The target is a KaiB domain-containing protein.

Target sequence: MKVSVVYREESDHARAVIDFVRDYQRQTGRELETIDPDSPEGAQFCRTYDIVEYPSIVAASNEGVLQNLWRGLPLPLINELSYYDHDE

Starting minibinder sequence: SEELVRALRRLRRLAEAVLRADSEGDLEDAKAALEEFREELSEEEIERLVSAIRDPRYRRYIRRSLEFILEHGEEFRGTFEQLRDMIERASQ

Backbone model:
């Protein structure tokens, strides 16, 4: 299962996401992938998971099936995400 | 431990007070519940929580987060560390 954060670096929400990603790595030891919705790859990601609000956090299976989606601020607790962030 | 049991009981009272604030629009029970945390939370952290509870979006977030902490508190390290995480997220 993989957890990814979609956000815009040049936005009012970017600092909240940057702090969250740093805190996530500090507390869990795991790296949290970030996705730029304005990149070609990020735009396709947003179409796939119907992401229309930023930031958003996606938990998806290894096959790409959506397991959970957190839309907007406030961001969830780190332990809510780490609950999904495992190798299987 | 006796300390963990007390912490969870205090968090349950806070969660119940936040639920009443949603239905009745009165923050007095939530403020009273937060007074029990003065040794663990700074005055600034408490004020941030009170402000967040006033806003329906953050109040819903706080209720959901407290329920998660209560359900999983023994599974994850540091019940108060999770509470501070909640405050940090609700302050943005």
């Amino acid at each position: 299962m993989k957890v990814s954060v979609v956000y815009r670096e040049e936005s009012d929400h970017a600092r909240a996401v940057i702090d969250f990603v740093r805190d996530y790595q500090r507390q869990t030891g795991r790296e949290l992938e970030t996705i730029d919705p304005d990149s070609p790859e990020g735009a396709q990601f947003c179409r796939t998971y119907d992401i229309v609000e930023y930031p958003s956090i996606v938990a998806a299976s290894n096959e790409g099936v959506l397991q959970n989606l957190w839309r907007g601020l406030p961001l969830p607790l780190i332990n809510e995400l780490s609950y999904y962030d495992h190798d299987e | 431990s006796e300390e963990l049991v007390r912490a969870l009981r205090r968090l349950r009272r806070l969660a119940e007070a936040v639920l009443r604030a949603d239905s009745e629009g009165d923050l007095e029970d939530a403020k009273a519940a937060l007074e029990e945390f003065r040794e663990e939370l700074s005055e600034e952290e408490i004020e941030r929580l009170v402000s967040a509870i006033r806003d329906p979006r953050y109040r819903r977030y706080i209720r959901r987060s407290l329920e998660f902490i209560l359900e999983h508190g023994e599974e994850f390290r540091g019940t108060f560390e999770q509470l501070r995480d909640m405050i940090e997220r609700a302050s943005q």

All structures and effects on binding described here are computed rather than measured, with each outcome reflecting how favorably the predicted interface is judged.

## Mutant 1

The double substitution Phe68His/Arg89Tyr underperforms the starting design in silico by a wide margin. Originally, binder Phe68 in helix 4 rests against target Asn79 and Glu80, while binder Arg89 in helix 5 lies on target Phe20 and Leu75 and forms a salt bridge with Asp23. Histidine offers less nonpolar surface and tyrosine lacks the positive charge, so either could be responsible, but the mutant cannot be placed reliably on the target.

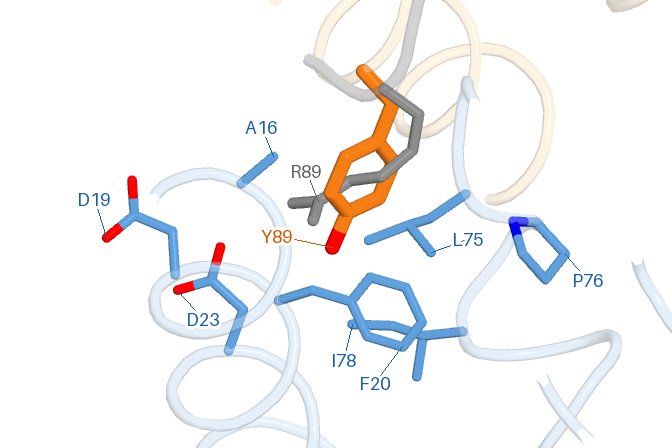
Arg89Tyr near target Phe20, Asp23 and Leu75, with the old side chain in gray, the new one in orange and target residues in blue. Dashes in these pictures mark polar contacts in a single prediction; the text goes by what most predictions agree on, which may be fewer bonds.

## Mutant 2

Gly78Pro/Arg89Glu also greatly underperforms the starting design in silico. Binder Gly78 is a loop residue without stable target contacts, although proline there could strain the backbone. Glutamate at position 89 would put a negative charge near target Asp23, where arginine supplied a complementary one. Both explanations remain inferences, since no dependable binding mode emerges.

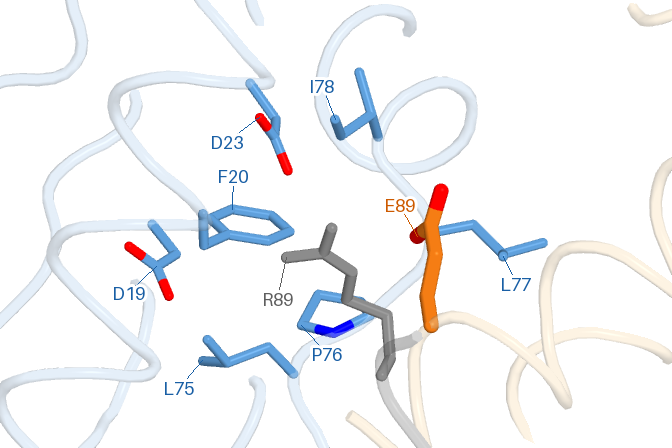
Arg89Glu beside target Asp19, Phe20 and Asp23.

## Mutant 3

Tyr61Phe/Asp85Glu outperforms the starting design in silico and becomes the current lead. In helix 4, binder Phe61 keeps a ring against target Pro74 but gives up the tyrosine's packing and backbone hydrogen bond with Leu75. In helix 5, the longer Glu85 preserves the aspartate's contacts with target Leu77 and Ile78, including a hydrogen bond to the Ile78 backbone.

Elsewhere, binder Arg89 trades its salt bridge with target Asp23 for a hydrogen bond to the Pro76 backbone, binder Met86 leaves target Leu77, and binder Glu88 no longer lies close to target Asp19. Relief of that like-charge pairing may help, but neither substitution can be credited alone.

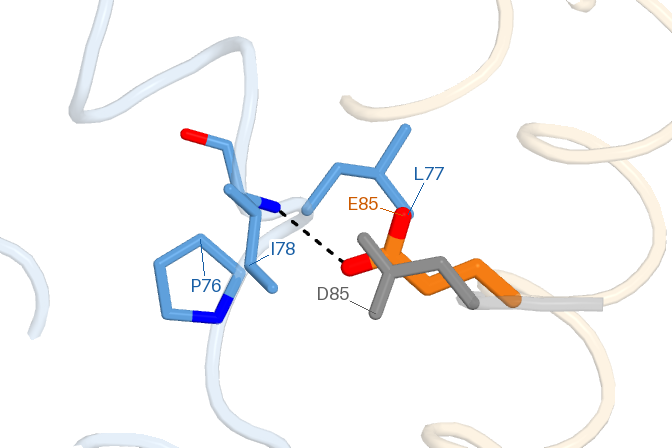
Asp85Glu with target Pro76, Leu77 and Ile78.

## Mutant 4

With Ser51Glu/Phe61Arg, the binder underperforms the current lead in silico by a large margin. Position 51, in helix 3, makes no lasting target contact in either form. Binder Arg61 retains packing on target Pro74, adds Pro76 and donates hydrogen bonds to the backbones of Arg71 and Pro74. The binder shifts, however: its Phe68 loses target Asn79, and its Glu85 loses the Leu77 contact and the Ile78 hydrogen bond. These losses may outweigh the gains, which include hydrogen bonds from binder Ser65 and Gln82 to target Glu80 and Gln27, respectively.

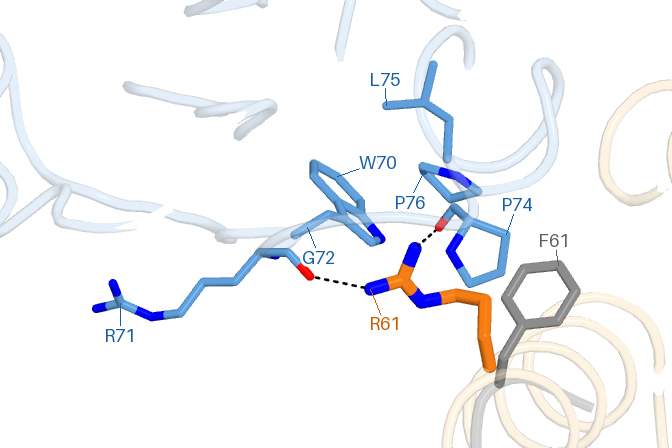
Phe61Arg alongside target Arg71, Pro74 and Pro76.

## Mutant 5

Arg9Glu/Phe61Arg likewise heavily underperforms the current lead in silico. Binder Arg61 lies against target Trp70, Pro74 and Pro76 and hydrogen-bonds to the Pro74 backbone. Binder Arg89 regains its salt bridge with target Asp23 but loses its contacts with Leu75 and Pro76. The charge reversal at position 9, in helix 1, involves no steady target contact. This mixed exchange does not readily explain so large a decline.

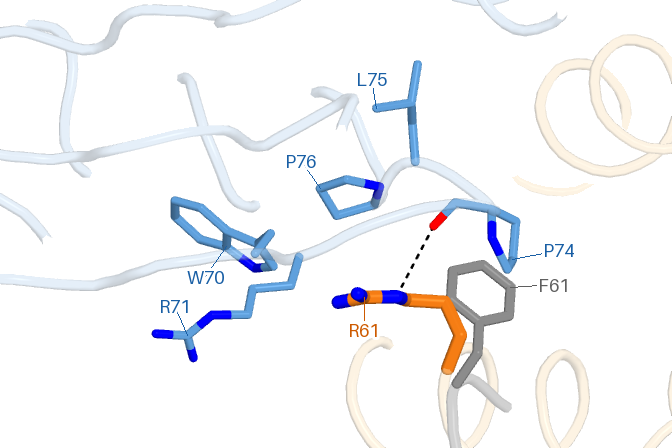
Phe61Arg among target Trp70, Pro74 and Pro76.

## Mutant 6

In silico, Phe61Tyr/Arg89Ile strongly underperforms the current lead. Either aromatic residue at binder position 61 touches target Pro74, so the visible difference lies at position 89. Isoleucine reaches only target Pro74, whereas arginine covered Phe20 and Leu75 and hydrogen-bonded to the Pro76 backbone. A short, branched side chain probably lacks the reach needed in this pose, although the restored tyrosine may also contribute.

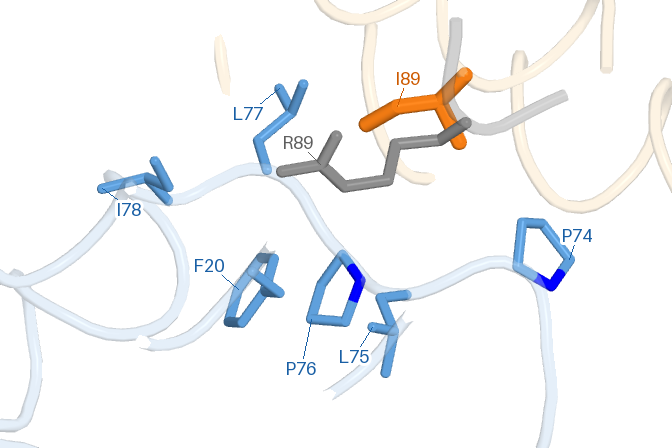
Arg89Ile with target Phe20, Pro74, Leu75 and Pro76.

## Mutant 7

The helix 4 pair Phe61Met/Arg64Phe underperforms the current lead severely in silico. A flexible methionine replaces the ring that rests on target Pro74, and phenylalanine replaces a cationic side chain that grazes target Trp70 and Glu80. Poorer packing and lost charge complementarity are plausible causes, but the predicted complex is too uncertain to show the new contacts.

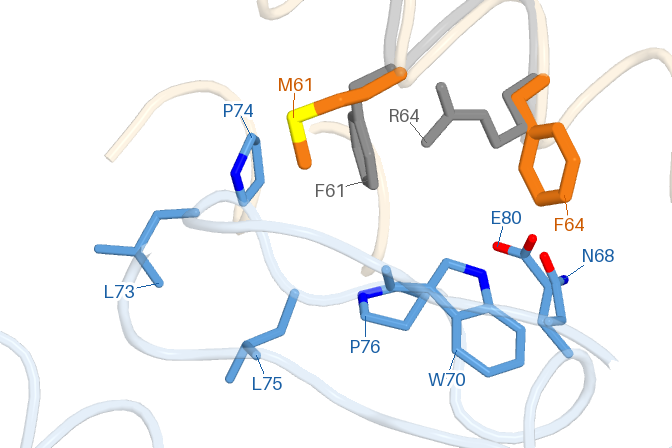
Phe61Met/Arg64Phe superimposed on the earlier design's pose, near target Trp70, Pro74 and Glu80.

## Mutant 8

Val5Arg/Ala30Val/Tyr58Lys/Ser65Pro greatly underperforms the current lead in silico. Binder Val5 and Ala30, in helices 1 and 2, have no persistent target contacts, whereas loop residue Tyr58 touches target Pro74 and Ser65 touches target Leu77. Proline lacks the amide hydrogen needed for helical bonding and may distort helix 4, while lysine removes an aromatic surface. Without a credible pose, these effects cannot be distinguished.

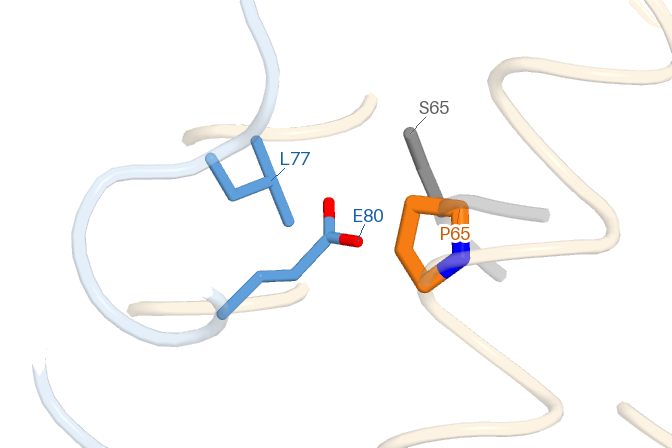
Ser65Pro opposite target Leu77 and Glu80.

## Mutant 9

Ser65Ala/Ala90Leu outperforms the current lead in silico, and both substitutions are carried forward. Binder Ala65 sits against target Leu77 as serine did, but alanine is less polar and favors helices, which may suit a position facing leucine. In helix 5, the faint contact of Ala90 with target Pro74 gives way to a leucine with no stable partner on the target. Binder Gln82 also loses its hydrogen bond to target Asn79, so the contacts alone do not account for the gain.

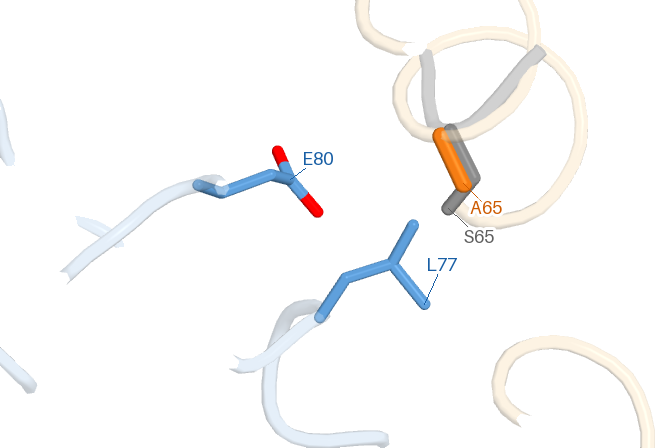
Ser65Ala opposite target Leu77 and Glu80.

## Mutant 10

The combination Arg64Ala/Ile69Ser/Gln82Arg/Arg89His underperforms in silico, falling far behind the current lead. In that lead, binder Arg64 lies on target Trp70 and pairs with Glu80, and binder Ile69 covers target Leu77. In helix 5, Gln82 brushes target Leu77 and Asn79, and Arg89 meets target Phe20. Shortening the helix 4 side chains presumably sacrifices both a salt bridge and nonpolar packing, though the mutant yields no trustworthy arrangement to inspect.

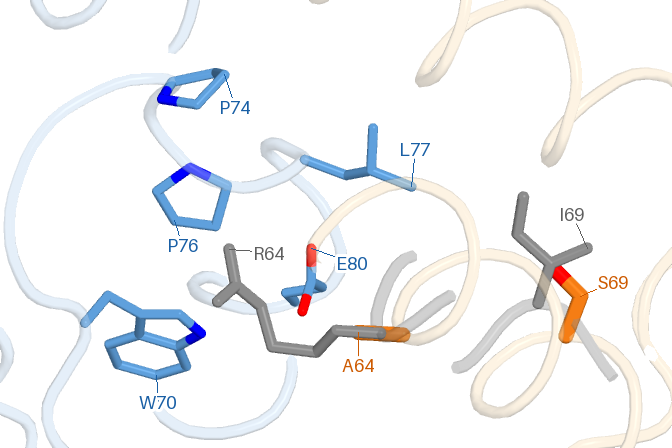
Arg64Ala/Ile69Ser overlaid on the earlier design's pose, with target Trp70, Leu77 and Glu80.

## Mutant 11

Phe61Trp/Ala65Leu/Phe68Ser/Gln82Asn sharply underperforms the current lead in silico. Its placement on the target is unresolved. The larger side chains at binder positions 61 and 65 may crowd target Pro74 and Leu77, and serine is unlikely to replace the broad contact of binder Phe68 with target Asn79, Glu80 and Tyr83. Gln82Asn shortens a side chain that was only marginally engaged.

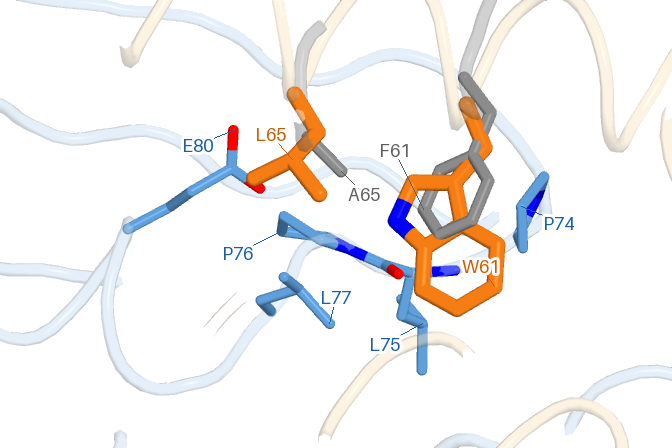
Phe61Trp/Ala65Leu near target Pro74, Pro76 and Leu77.

## Mutant 12

Carrying Arg64Leu/His72Ile/Phe76Gln/Gln92Phe, the binder again underperforms the current lead by a wide margin in silico. Leucine cannot reproduce the salt bridge from binder Arg64 to target Glu80. The rings of binder His72 and Phe76, which meet target Tyr83 and Asn79 respectively, are removed. So is the terminal Gln92, which touches target Ala16 and Leu75 and hydrogen-bonds to the latter's backbone. No reliable complex is predicted, and any of these changes could matter.

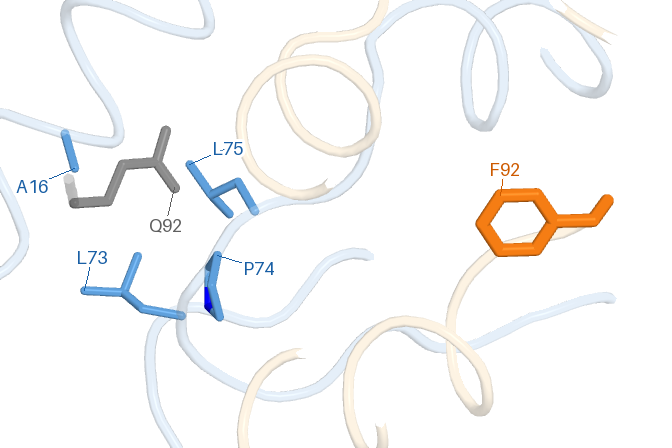
Gln92Phe mapped onto the earlier design's pose, beside target Ala16 and Leu75.

## Mutant 13

Asp55Asn/Arg57Gln/His72Asn/Glu75Tyr underperforms the current lead in silico. At binder loop position 57, glutamine keeps the hydrogen bond to the target Leu73 backbone but, being neutral, forfeits the salt bridge with Glu53. Binder Asn72 no longer holds target Tyr83 as histidine did, and binder Phe76 parts from target Asn79. These losses probably matter more than the changes at binder positions 55 and 75, which have little or no target contact before or after.

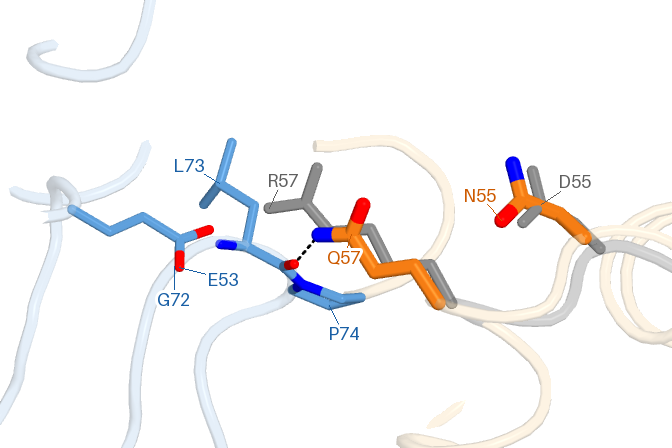
Arg57Gln/Asp55Asn with target Glu53 and Leu73.

## Mutant 14

In silico, Arg57Gln/Ser91Glu greatly underperforms the current lead. Glutamine again removes the charge that pairs with target Glu53, while binder Ser91 in helix 5 has no steady contact to lose. Because mutant 13 retains a defined pose with Gln57 and this mutant does not, the added glutamate may contribute, although the contacts do not reveal how.

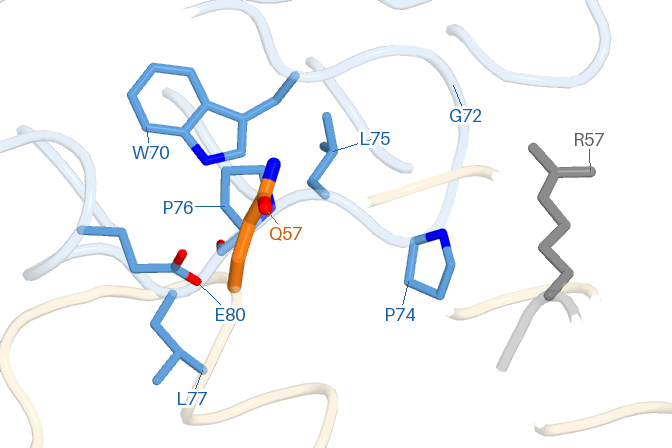
Arg57Gln placed on the earlier design's pose, with target Trp70, Gly72 and Pro74.

## Mutant 15

Leu4Glu/Arg60Asp/Phe61Arg/Glu67Lys outperforms the current lead in silico and replaces it. Of the substituted residues, only Arg61 steadily contacts the target. Where phenylalanine touched just target Pro74, arginine extends along Trp70, Pro74 and Pro76 and hydrogen-bonds to the backbones of Arg71, Gly72 and Pro74, a role suited to its long stem and donor-rich tip.

The pose also shifts. Binder Arg64 gains hydrogen bonds to target Asn68 and the Leu69 backbone, and the backbone of binder Arg77 bonds to target Asn79. In exchange, binder Glu85 loses its packing on target Leu77 and its bond to Ile78, and binder Arg89 leaves target Phe20. Since Phe61Arg also appears in mutants 4 and 5, its value seems to depend on context. Replacing the adjacent Arg60 with aspartate might help position it, but no mutant isolates that effect.

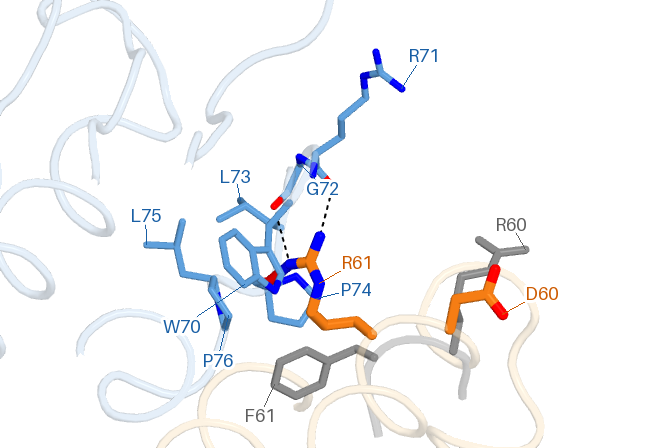
Phe61Arg/Arg60Asp beside the target segment from Trp70 to Pro76.

## Mutant 16

Ser1Glu/Asp22Asn/Tyr58His/Arg61Tyr underperforms the current lead in silico. Binder positions 1 and 22 have no stable target contacts, and His58 preserves packing on target Pro74. Binder Tyr61 touches target Pro74 and Leu75 and bonds to the Leu75 backbone, but lacks the arginine's wider network. As the pose moves, binder Arg64 exchanges its bonds to target Asn68 and Leu69 for the Glu80 salt bridge, binder Glu85 returns to target Leu77 and Ile78, and binder Phe68 loses target Tyr83. The recovered contacts apparently fail to compensate.

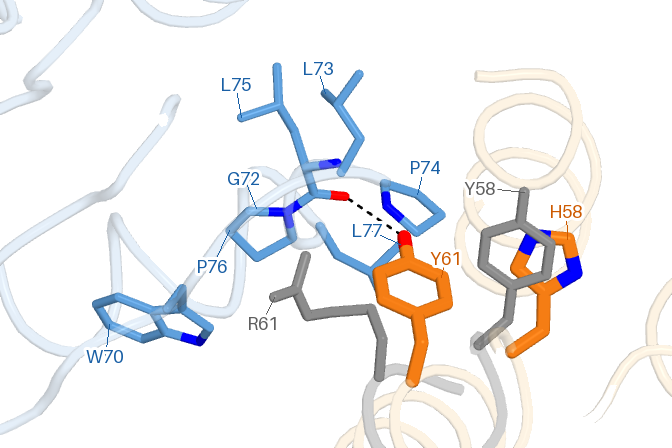
Arg61Tyr/Tyr58His near target Trp70, Gly72, Pro74 and Leu75.

## What the predictions favor

Mutant 15 is the best design overall and far outperforms the starting design in silico, with a confidently predicted interface. Relative to the start, it carries Leu4Glu/Arg60Asp/Tyr61Arg/Ser65Ala/Glu67Lys/Asp85Glu/Ala90Leu.

Final sequence: SEEEVRALRRLRRLAEAVLRADSEGDLEDAKAALEEFREELSEEEIERLVSAIRDPRYRDRIRRALKFILEHGEEFRGTFEQLREMIERLSQ

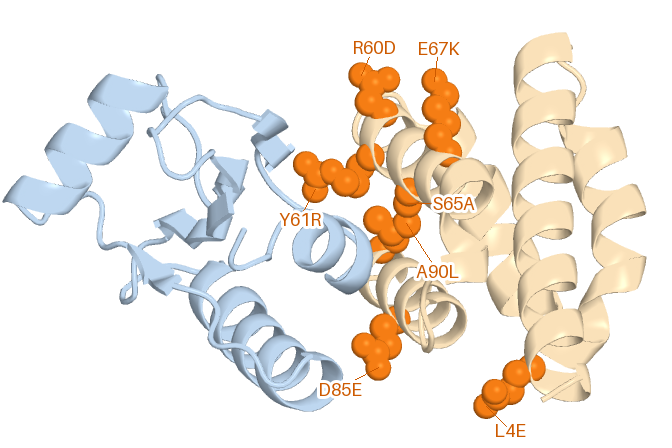
The whole final complex, with the target in pale blue, the binder in pale orange and side chains that differ from the start as orange spheres.

The predictions favor a binder that follows the target from Asn68 to Tyr83, combining nonpolar packing with hydrogen bonds to the backbone. Around target Pro74 and Pro76, the best design places an aromatic Tyr58, nonpolar Met86 and Leu90, and an arginine at position 61, although that arginine succeeds in only one of the backgrounds tried. Binder Arg64 offers another long hydrogen-bond donor beside target Trp70. Target Leu77 is met by a small alanine at binder position 65 and a larger aliphatic residue at 69, while rings at 68, 72 and 76 cover target Tyr83. The binder's polar Thr79 and Gln82 hydrogen-bond to target Asn79, with Gln82 also reaching target Gln27.

Because every mutant combines substitutions, the liabilities are inferred. The predictions disfavor proline or a bulky residue at binder position 65, nonpolar replacements for Arg64, and loss of the packing side chains at 68, 69, 72 and 76. Every mutant that replaces binder Arg57 or Arg89 also underperforms, so the predictions favor keeping both, even though neither is a steady contact in the final pose.